The surface that this binder covers on RlpA, a probable bacterial endolytic peptidoglycan transglycosylase, is built largely from loops, with some helix and strand alongside. It mixes exposed phenylalanines and other nonpolar groups with charged side chains, several of them positive. The binder is a helical miniprotein of 73 residues.

The target sequence is: MPQNQSAQQGASTKPEQPGTVLRGKASYYGDEFHGRKTANGEIYDRSKISAAHKTLPFGTIVRVRNLNNNKEIIVRINDRGPFVAGRVIDLSYAAARELDMLRDGVVDVEVTVLE

The starting binder is: QRSREERERLYFTFRGLGFEPNEARALARGIDSEKIRELRDEVRREIEELLERADELPPDTVEVLREILAVLQ

Predicted starting complex, target first:
């Protein structure tokens, strides 16, 4: 094994493995999405905790930390997107409220795959 | 050309890709401005990069990505 593995641990790109850390910006769903189907066939409910990610398997559990205030929430991936540069996750309204990010709209986050 | 029902479906597709409401509305109506083209091109490139590794993605995700790519042309 290469001698410099410690330099690469913080940049894991295997999103299915527990401990994988992703960084980027988070936003949250607009109210007009309420009641529409997500990519996995569930119904988006703004009052429930859920999230969208471009490639993590549906059902993946992640911890999202708002880097502005260090608040955290655990969410389940049930949707796809966003695909715009720099955005790593879109959160349900309820999740964004728990992270105290509604006024900010878009915040820097750390996303950690838990299971 | 596009029906109201089709524009509504496209709007939500583009919002799910991460476009802002005004951008998604413009894309759904087929409006083509310099700013919209630049944003669309960035998303197209991201999707194309993901599809270079299509074998590593769920098959239904690959199908959706290809459909989105066709809409972004």
């Amino acid at each position: 094994m290469p001698q410099n593995q410690s330099a690469q641990q913080g940049a894991s790109t295997k999103p299915e493995q527990p401990g994988t850390v992703l960084r980027g910006k988070a936003s949250y769903y607009g109210d007009e999405f309420h009641g529409r189907k997500t990519a996995n066939g569930e119904i988006y409910d703004r009052s429930k905790i859920s999230a969208a990610h471009k490639t993590l398997p549906f059902g993946t559990i992640v911890r999202v930390r708002n880097l502005n205030n260090n608040k955290e929430i655990i969410v389940r991936i049930n949707d796809r997107g966003p695909f715009v540069a720099g955005r790593v996750i879109d959160l349900s309204y309820a999740a964004a409220r728990e992270l105290d990010m509604l006024r900010d709209g878009v915040v820097d986050v750390e996303v950690t795959v838990l299971e | 050309q596009r029906s109201r029902e089709e524009r509504e479906r496209l709007y939500f597709t583009f919002r799910g890709l991460g476009f802002e409401p005004n951008e998604a509305r413009a894309l759904a109506r087929g409006i083509d401005s310099e700013k919209i083209r630049e944003l669309r091109d960035e998303v197209r490139r991201e999707i194309e990069e993901l599809l270079e590794r299509a074998d590593e993605l769920p098959p239904d995700t690959v199908e959706v990505l290809r459909e989105i790519l066709a809409v972004l042309q």

Every structure and binding outcome here is a computed prediction, and none comes from an experiment. Mutations are always in the binder, and each mutant is built from the running best and compared with it.

At the start, the binder's first helix lies against target E32, F33 and R36, and its L17 forms backbone hydrogen bonds with target F83 and V84. The third and fourth helices meet target F83 as well, and extend to target K54, T55 and R80.

The first mutant combines F12L and E42L. F12, in the first helix, rests against target E32, F33 and R36, while E42, in the third, only grazes target A85. Basically, the pair pushes predicted binding downward, and the starting design remains the running best. The mutant has no reliable bound model. Leucine lacks the flat ring that can lie against another aromatic or an arginine, so F12L is a plausible cause, but the two mutations cannot be separated.

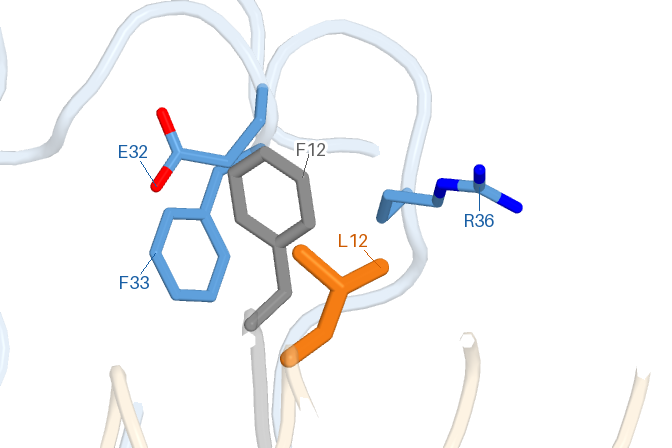
F12L is shown with target E32, F33 and R36, the old side chain in gray, the new one in orange and the target's residues in blue. Dashes in these pictures mark polar contacts in a single prediction; the text goes by what most predictions agree on, which may be fewer bonds.

V64I changes a fourth-helix valine that has no consistent contact with the target. The mutation improves predicted binding, and this mutant becomes the running best. I64 now packs against target F58 and R80. Isoleucine keeps the branching of valine and adds one carbon, which seems enough to reach the ring and the nonpolar stem of the arginine.

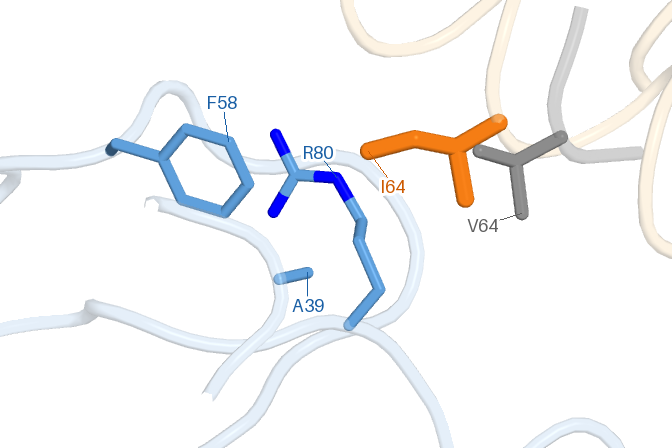
V64I is shown with target A39, F58 and R80.

V71A lies further along the same helix, where V71 also has no lasting contact with the target. For predicted binding, V71A is very harmful, and it is discarded. No convincing pose emerges, and the interface contacts do not explain why. The valine may help hold the binder's own helices together.

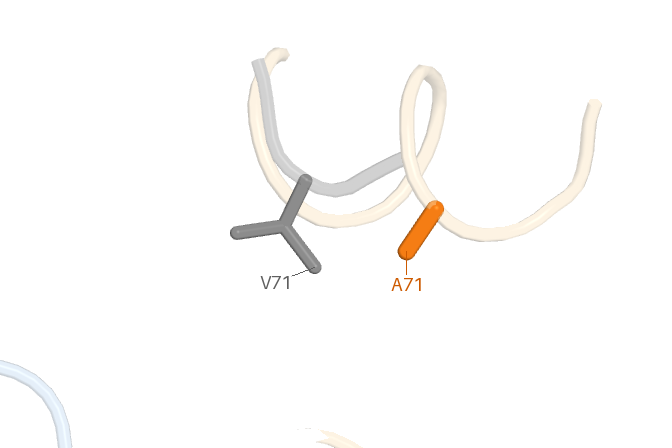
V71A is shown with no target residue close enough to be drawn.

T61S alters a fourth-helix threonine that both hydrogen-bonds to target R80 and packs against it. This variant is predicted to engage the target far less strongly than the running best, so T61 stays. Serine keeps the hydrogen bond but loses the packing, and the binder shifts, bringing its E56 against target S12. The likely lesson is that threonine's methyl group helps seat the helix in a way the hydroxyl alone cannot.

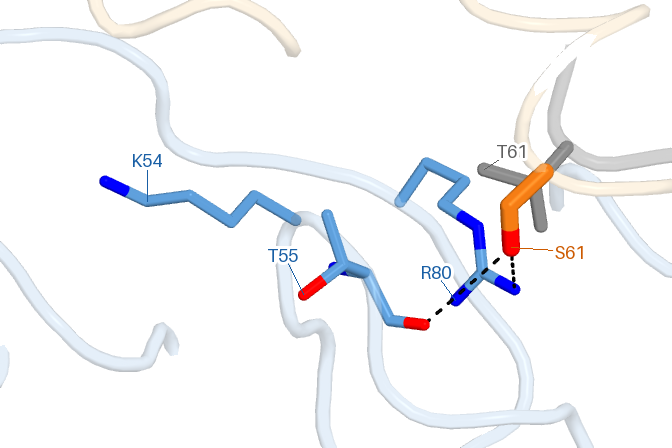
T61S is shown with target K54, T55 and R80.

The next mutant pairs D32A, in a loop, with E49R, in the third helix. Neither original residue keeps up any contact with the target. The prediction places the pair far above the running best, and both mutations are carried forward. A32 and R49 have no regular target contacts either, so direct interactions do not account for the gain. Removing two negative charges and adding a positive one might alter the binder's own conformation or electrostatics, but neither mutation can be credited individually.

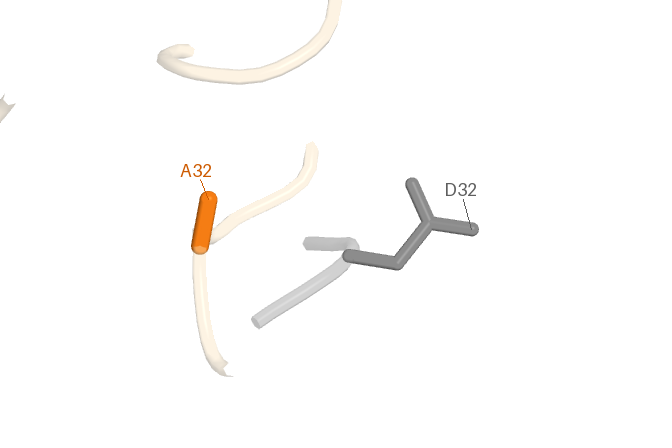
D32A is shown with the old binder laid onto the new pose and no target residue near enough to draw.

V43F replaces a third-helix valine that sits against target F83 and V84. Introduced into the running best, it produces a large loss in predicted binding and is dropped. The mutant cannot be placed on the target with confidence. Phenylalanine is nonpolar too, but its ring probably needs more room than this close contact allows.

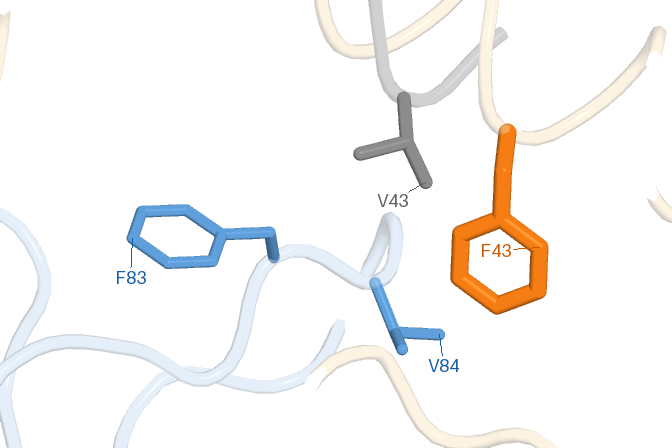
V43F is shown with target F83 and V84.

L50D comes two turns further along, where L50 packs against target T55 and F83. Basically, it pushes predicted binding steeply downward, so the leucine is retained. D50 forms a salt bridge with target K54, and the pose moves. Binder P58 now meets target T55, binder D60 pairs with target R80, and binder T61 hydrogen-bonds to the backbone of target K54. Meanwhile, binder L17 loses both backbone hydrogen bonds and binder V43 leaves target F83. The new interactions apparently cannot make up for disrupting the fit around that ring.

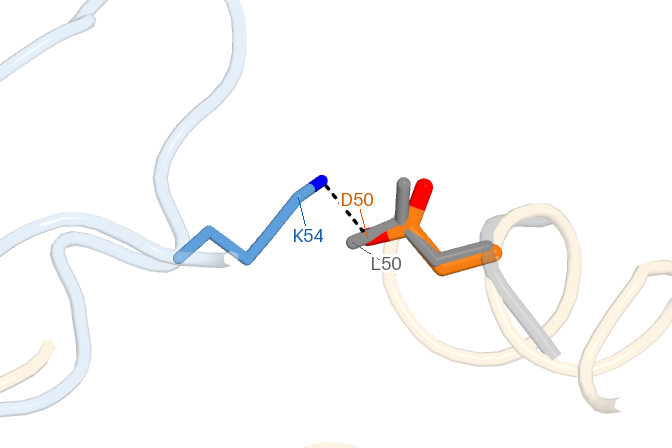
L50D is shown with target K54, the old binder laid onto the new pose.

G18V changes the loop glycine just after the first helix, whose backbone hydrogen-bonds to target R87. The mutation greatly weakens predicted binding and is not kept. No dependable pose is found. Glycines at the ends of helices often adopt backbone angles that valine tolerates poorly, so the mutation may distort the turn beside L17, or simply crowd the target.

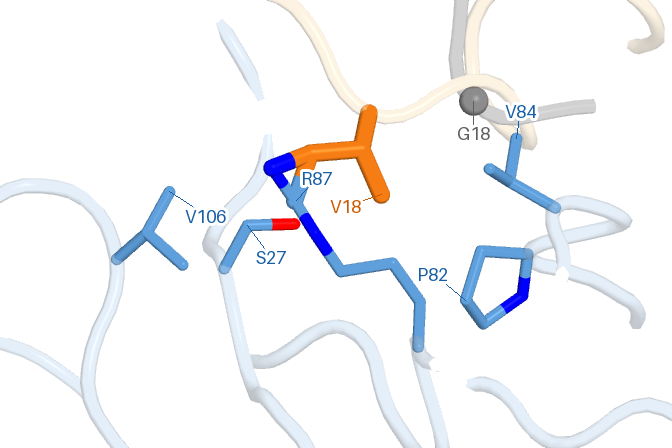
G18V is shown with target S27, P82, V84, R87 and V106.

E63L replaces a fourth-helix glutamate with no persistent target contact. For predicted binding, it is essentially inconsequential, and the running best stands. L63 finds no steady partner either, presumably because it points away from the main interface.

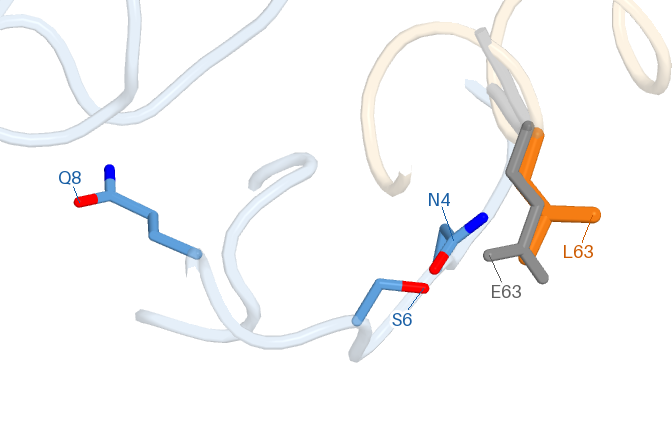
E63L is shown with target N4, S6 and Q8.

E46R reverses the charge of a third-helix residue that forms a salt bridge with target K54. This variant is expected to engage the target much less strongly than the running best, and it is set aside. Its placement on the target is uncertain. A natural explanation is that an attractive pair has been replaced by two neighboring positive charges.

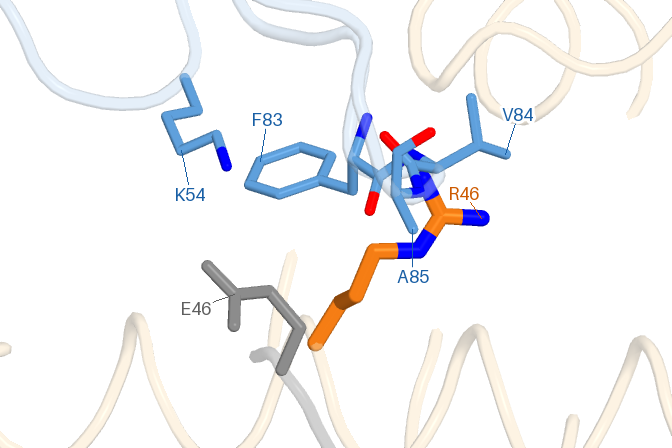
E46R is shown with target K54, F83, V84 and A85, the variant laid onto the earlier design's pose.

L65I exchanges a fourth-helix leucine, packed against target F83, for its isomer. The prediction places it far below the running best, so L65 stays. I65 still touches target F83, but the salt bridge from binder E46 to target K54 disappears, as does the contact of binder D60 with target F58. Isoleucine branches closer to the backbone, which may disturb the helix packing enough to affect contacts elsewhere.

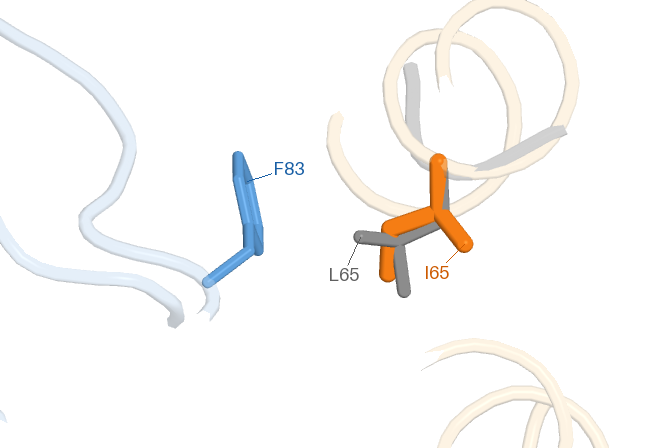
L65I is shown with target F83, the old binder laid onto the new pose.

P59H sits at the beginning of the fourth helix, where the proline has no regular contact with the target. Introduced into the running best, it produces little net change in predicted binding and is not adopted. The histidine gains no stable contact, and the helix seems not to depend on proline's rigidity here.

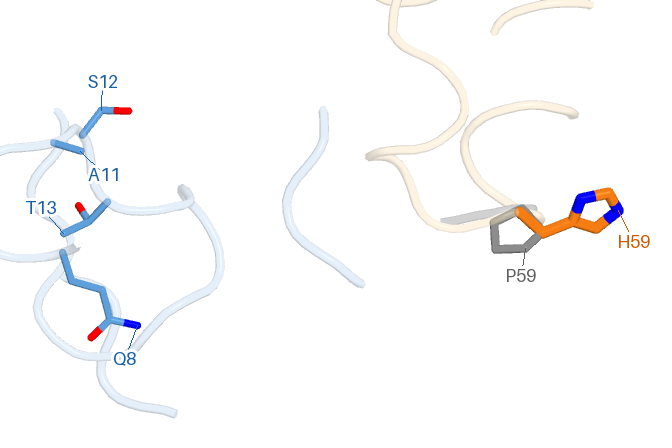
P59H is shown with target Q8, A11, S12 and T13.

L17F changes the first-helix residue whose backbone hydrogen-bonds to target F83 and V84 while its side chain packs against the F83 ring. Basically, it drives predicted binding far downward, and L17 is retained. There is no trustworthy model of this complex. Phenylalanine has the same backbone groups, but its bulk may hold them too far from their partners.

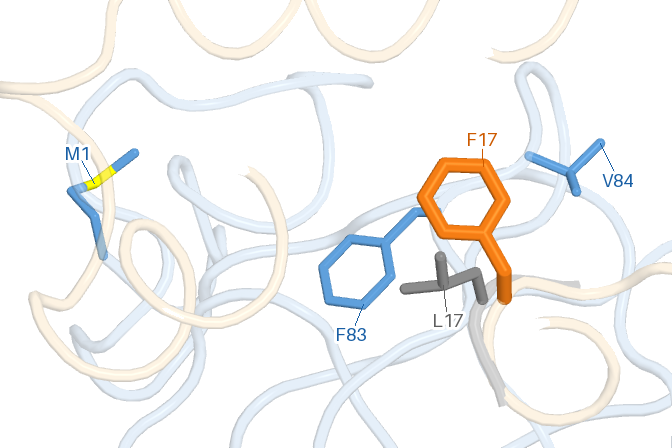
L17F is shown with target M1, F83 and V84.

I68L replaces a fourth-helix isoleucine that only brushes target F83. The mutation improves predicted binding and joins the running best. L68 packs against the ring, probably because leucine carries its branch further from the backbone. At both 65 and 68, then, leucine is favored over isoleucine, although the two are the same size.

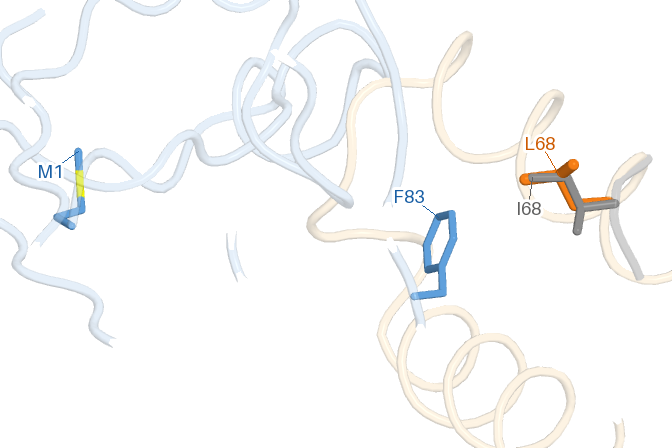
I68L is shown with target M1 and F83.

D60E lengthens a fourth-helix aspartate that lies against target F58. It has no appreciable effect on predicted binding, and the running best keeps D60. Glutamate makes the same contact, which suggests that this site can accommodate either length.

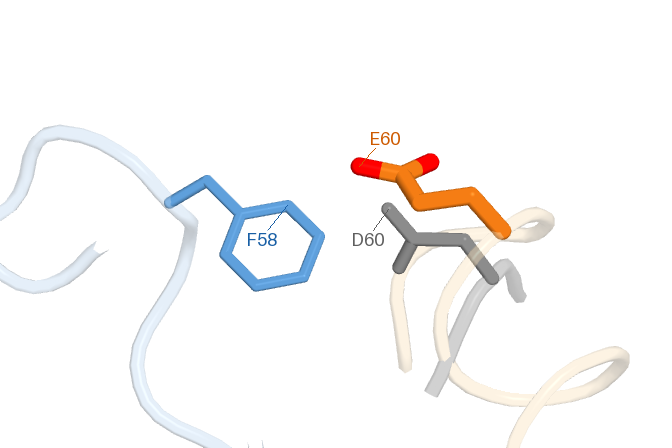
D60E is shown with target F58.

Another mutant combines L50M with L68I, which restores the original residue at 68. In the running best, both leucines contact target F83, and L50 also touches target T55. For predicted binding, the pair is very harmful, and neither mutation is kept. M50 and I68 retain those partners, and binder F19 gains packing against target V84, so the contacts alone do not explain the loss. Undoing I68L probably contributes. The more flexible methionine may also fit less well, although L50M is not tested separately.

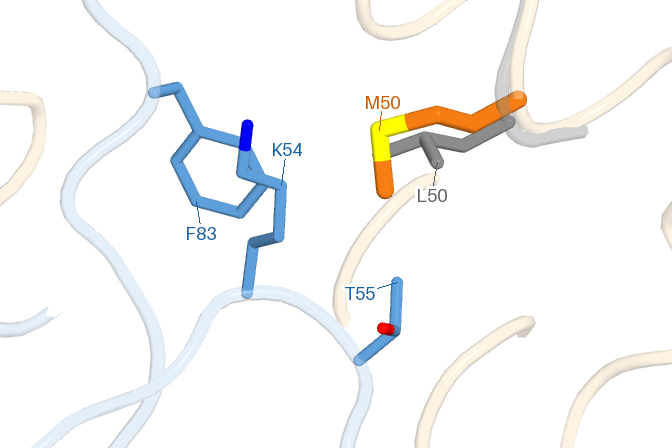
L50M is shown with target K54, T55 and F83.

Y11L and F19Y are made together. Y11, in the first helix, hydrogen-bonds to target E32 in the starting design but only skims it in the running best, and F19, in a loop, lightly touches target V84. This variant is predicted to engage the target far less strongly than the running best, and it is rejected. No clear pose results. Such light contacts hardly explain so large a loss, and either mutation might instead disturb the binder's own packing.

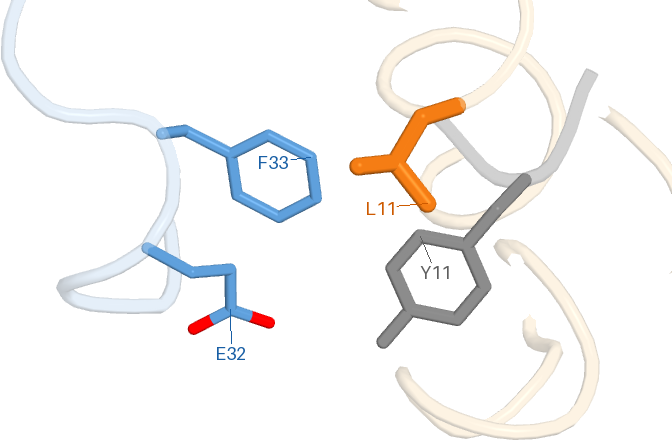
Y11L is shown with target E32 and F33.

The best design overall carries D32A, E49R, V64I and I68L. It is predicted to bind far better than the starting design, with a confidently modelled interface.

Its sequence is: QRSREERERLYFTFRGLGFEPNEARALARGIASEKIRELRDEVRREIERLLERADELPPDTVEILRELLAVLQ

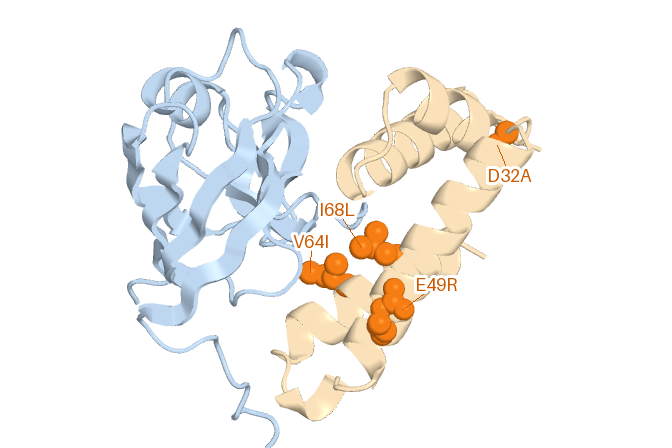
The whole final complex is shown with the target in pale blue, the binder in pale orange and the side chains that differ from the start as orange spheres.

The predictions favor a binder that surrounds target F83 with closely fitting aliphatic side chains: L17, V43, I47, L50, L65 and L68. Beside that cluster, they favor isoleucine at binder position 64 against target A39, F58 and R80, threonine at 61 against target R80, and a negative charge at 46 opposite target K54. Glycine is preferred at binder position 18, next to the backbone hydrogen bonds of L17. The first helix covers target E32, F33 and R36 with its aromatic F12 and pairs its R15 with target E32, though neither binder residue is tested alone.

Away from the target, the predictions favor keeping binder V71 and the A32 and R49 pair, while positions 59, 60 and 63 tolerate the replacements tried. They disfavor aromatic bulk at binder positions 17 and 43, aspartate at 50, arginine at 46, serine at 61 and isoleucine in place of leucine at 65 or 68. Around target F83, the exact shape of a side chain appears to matter as much as its nonpolar character.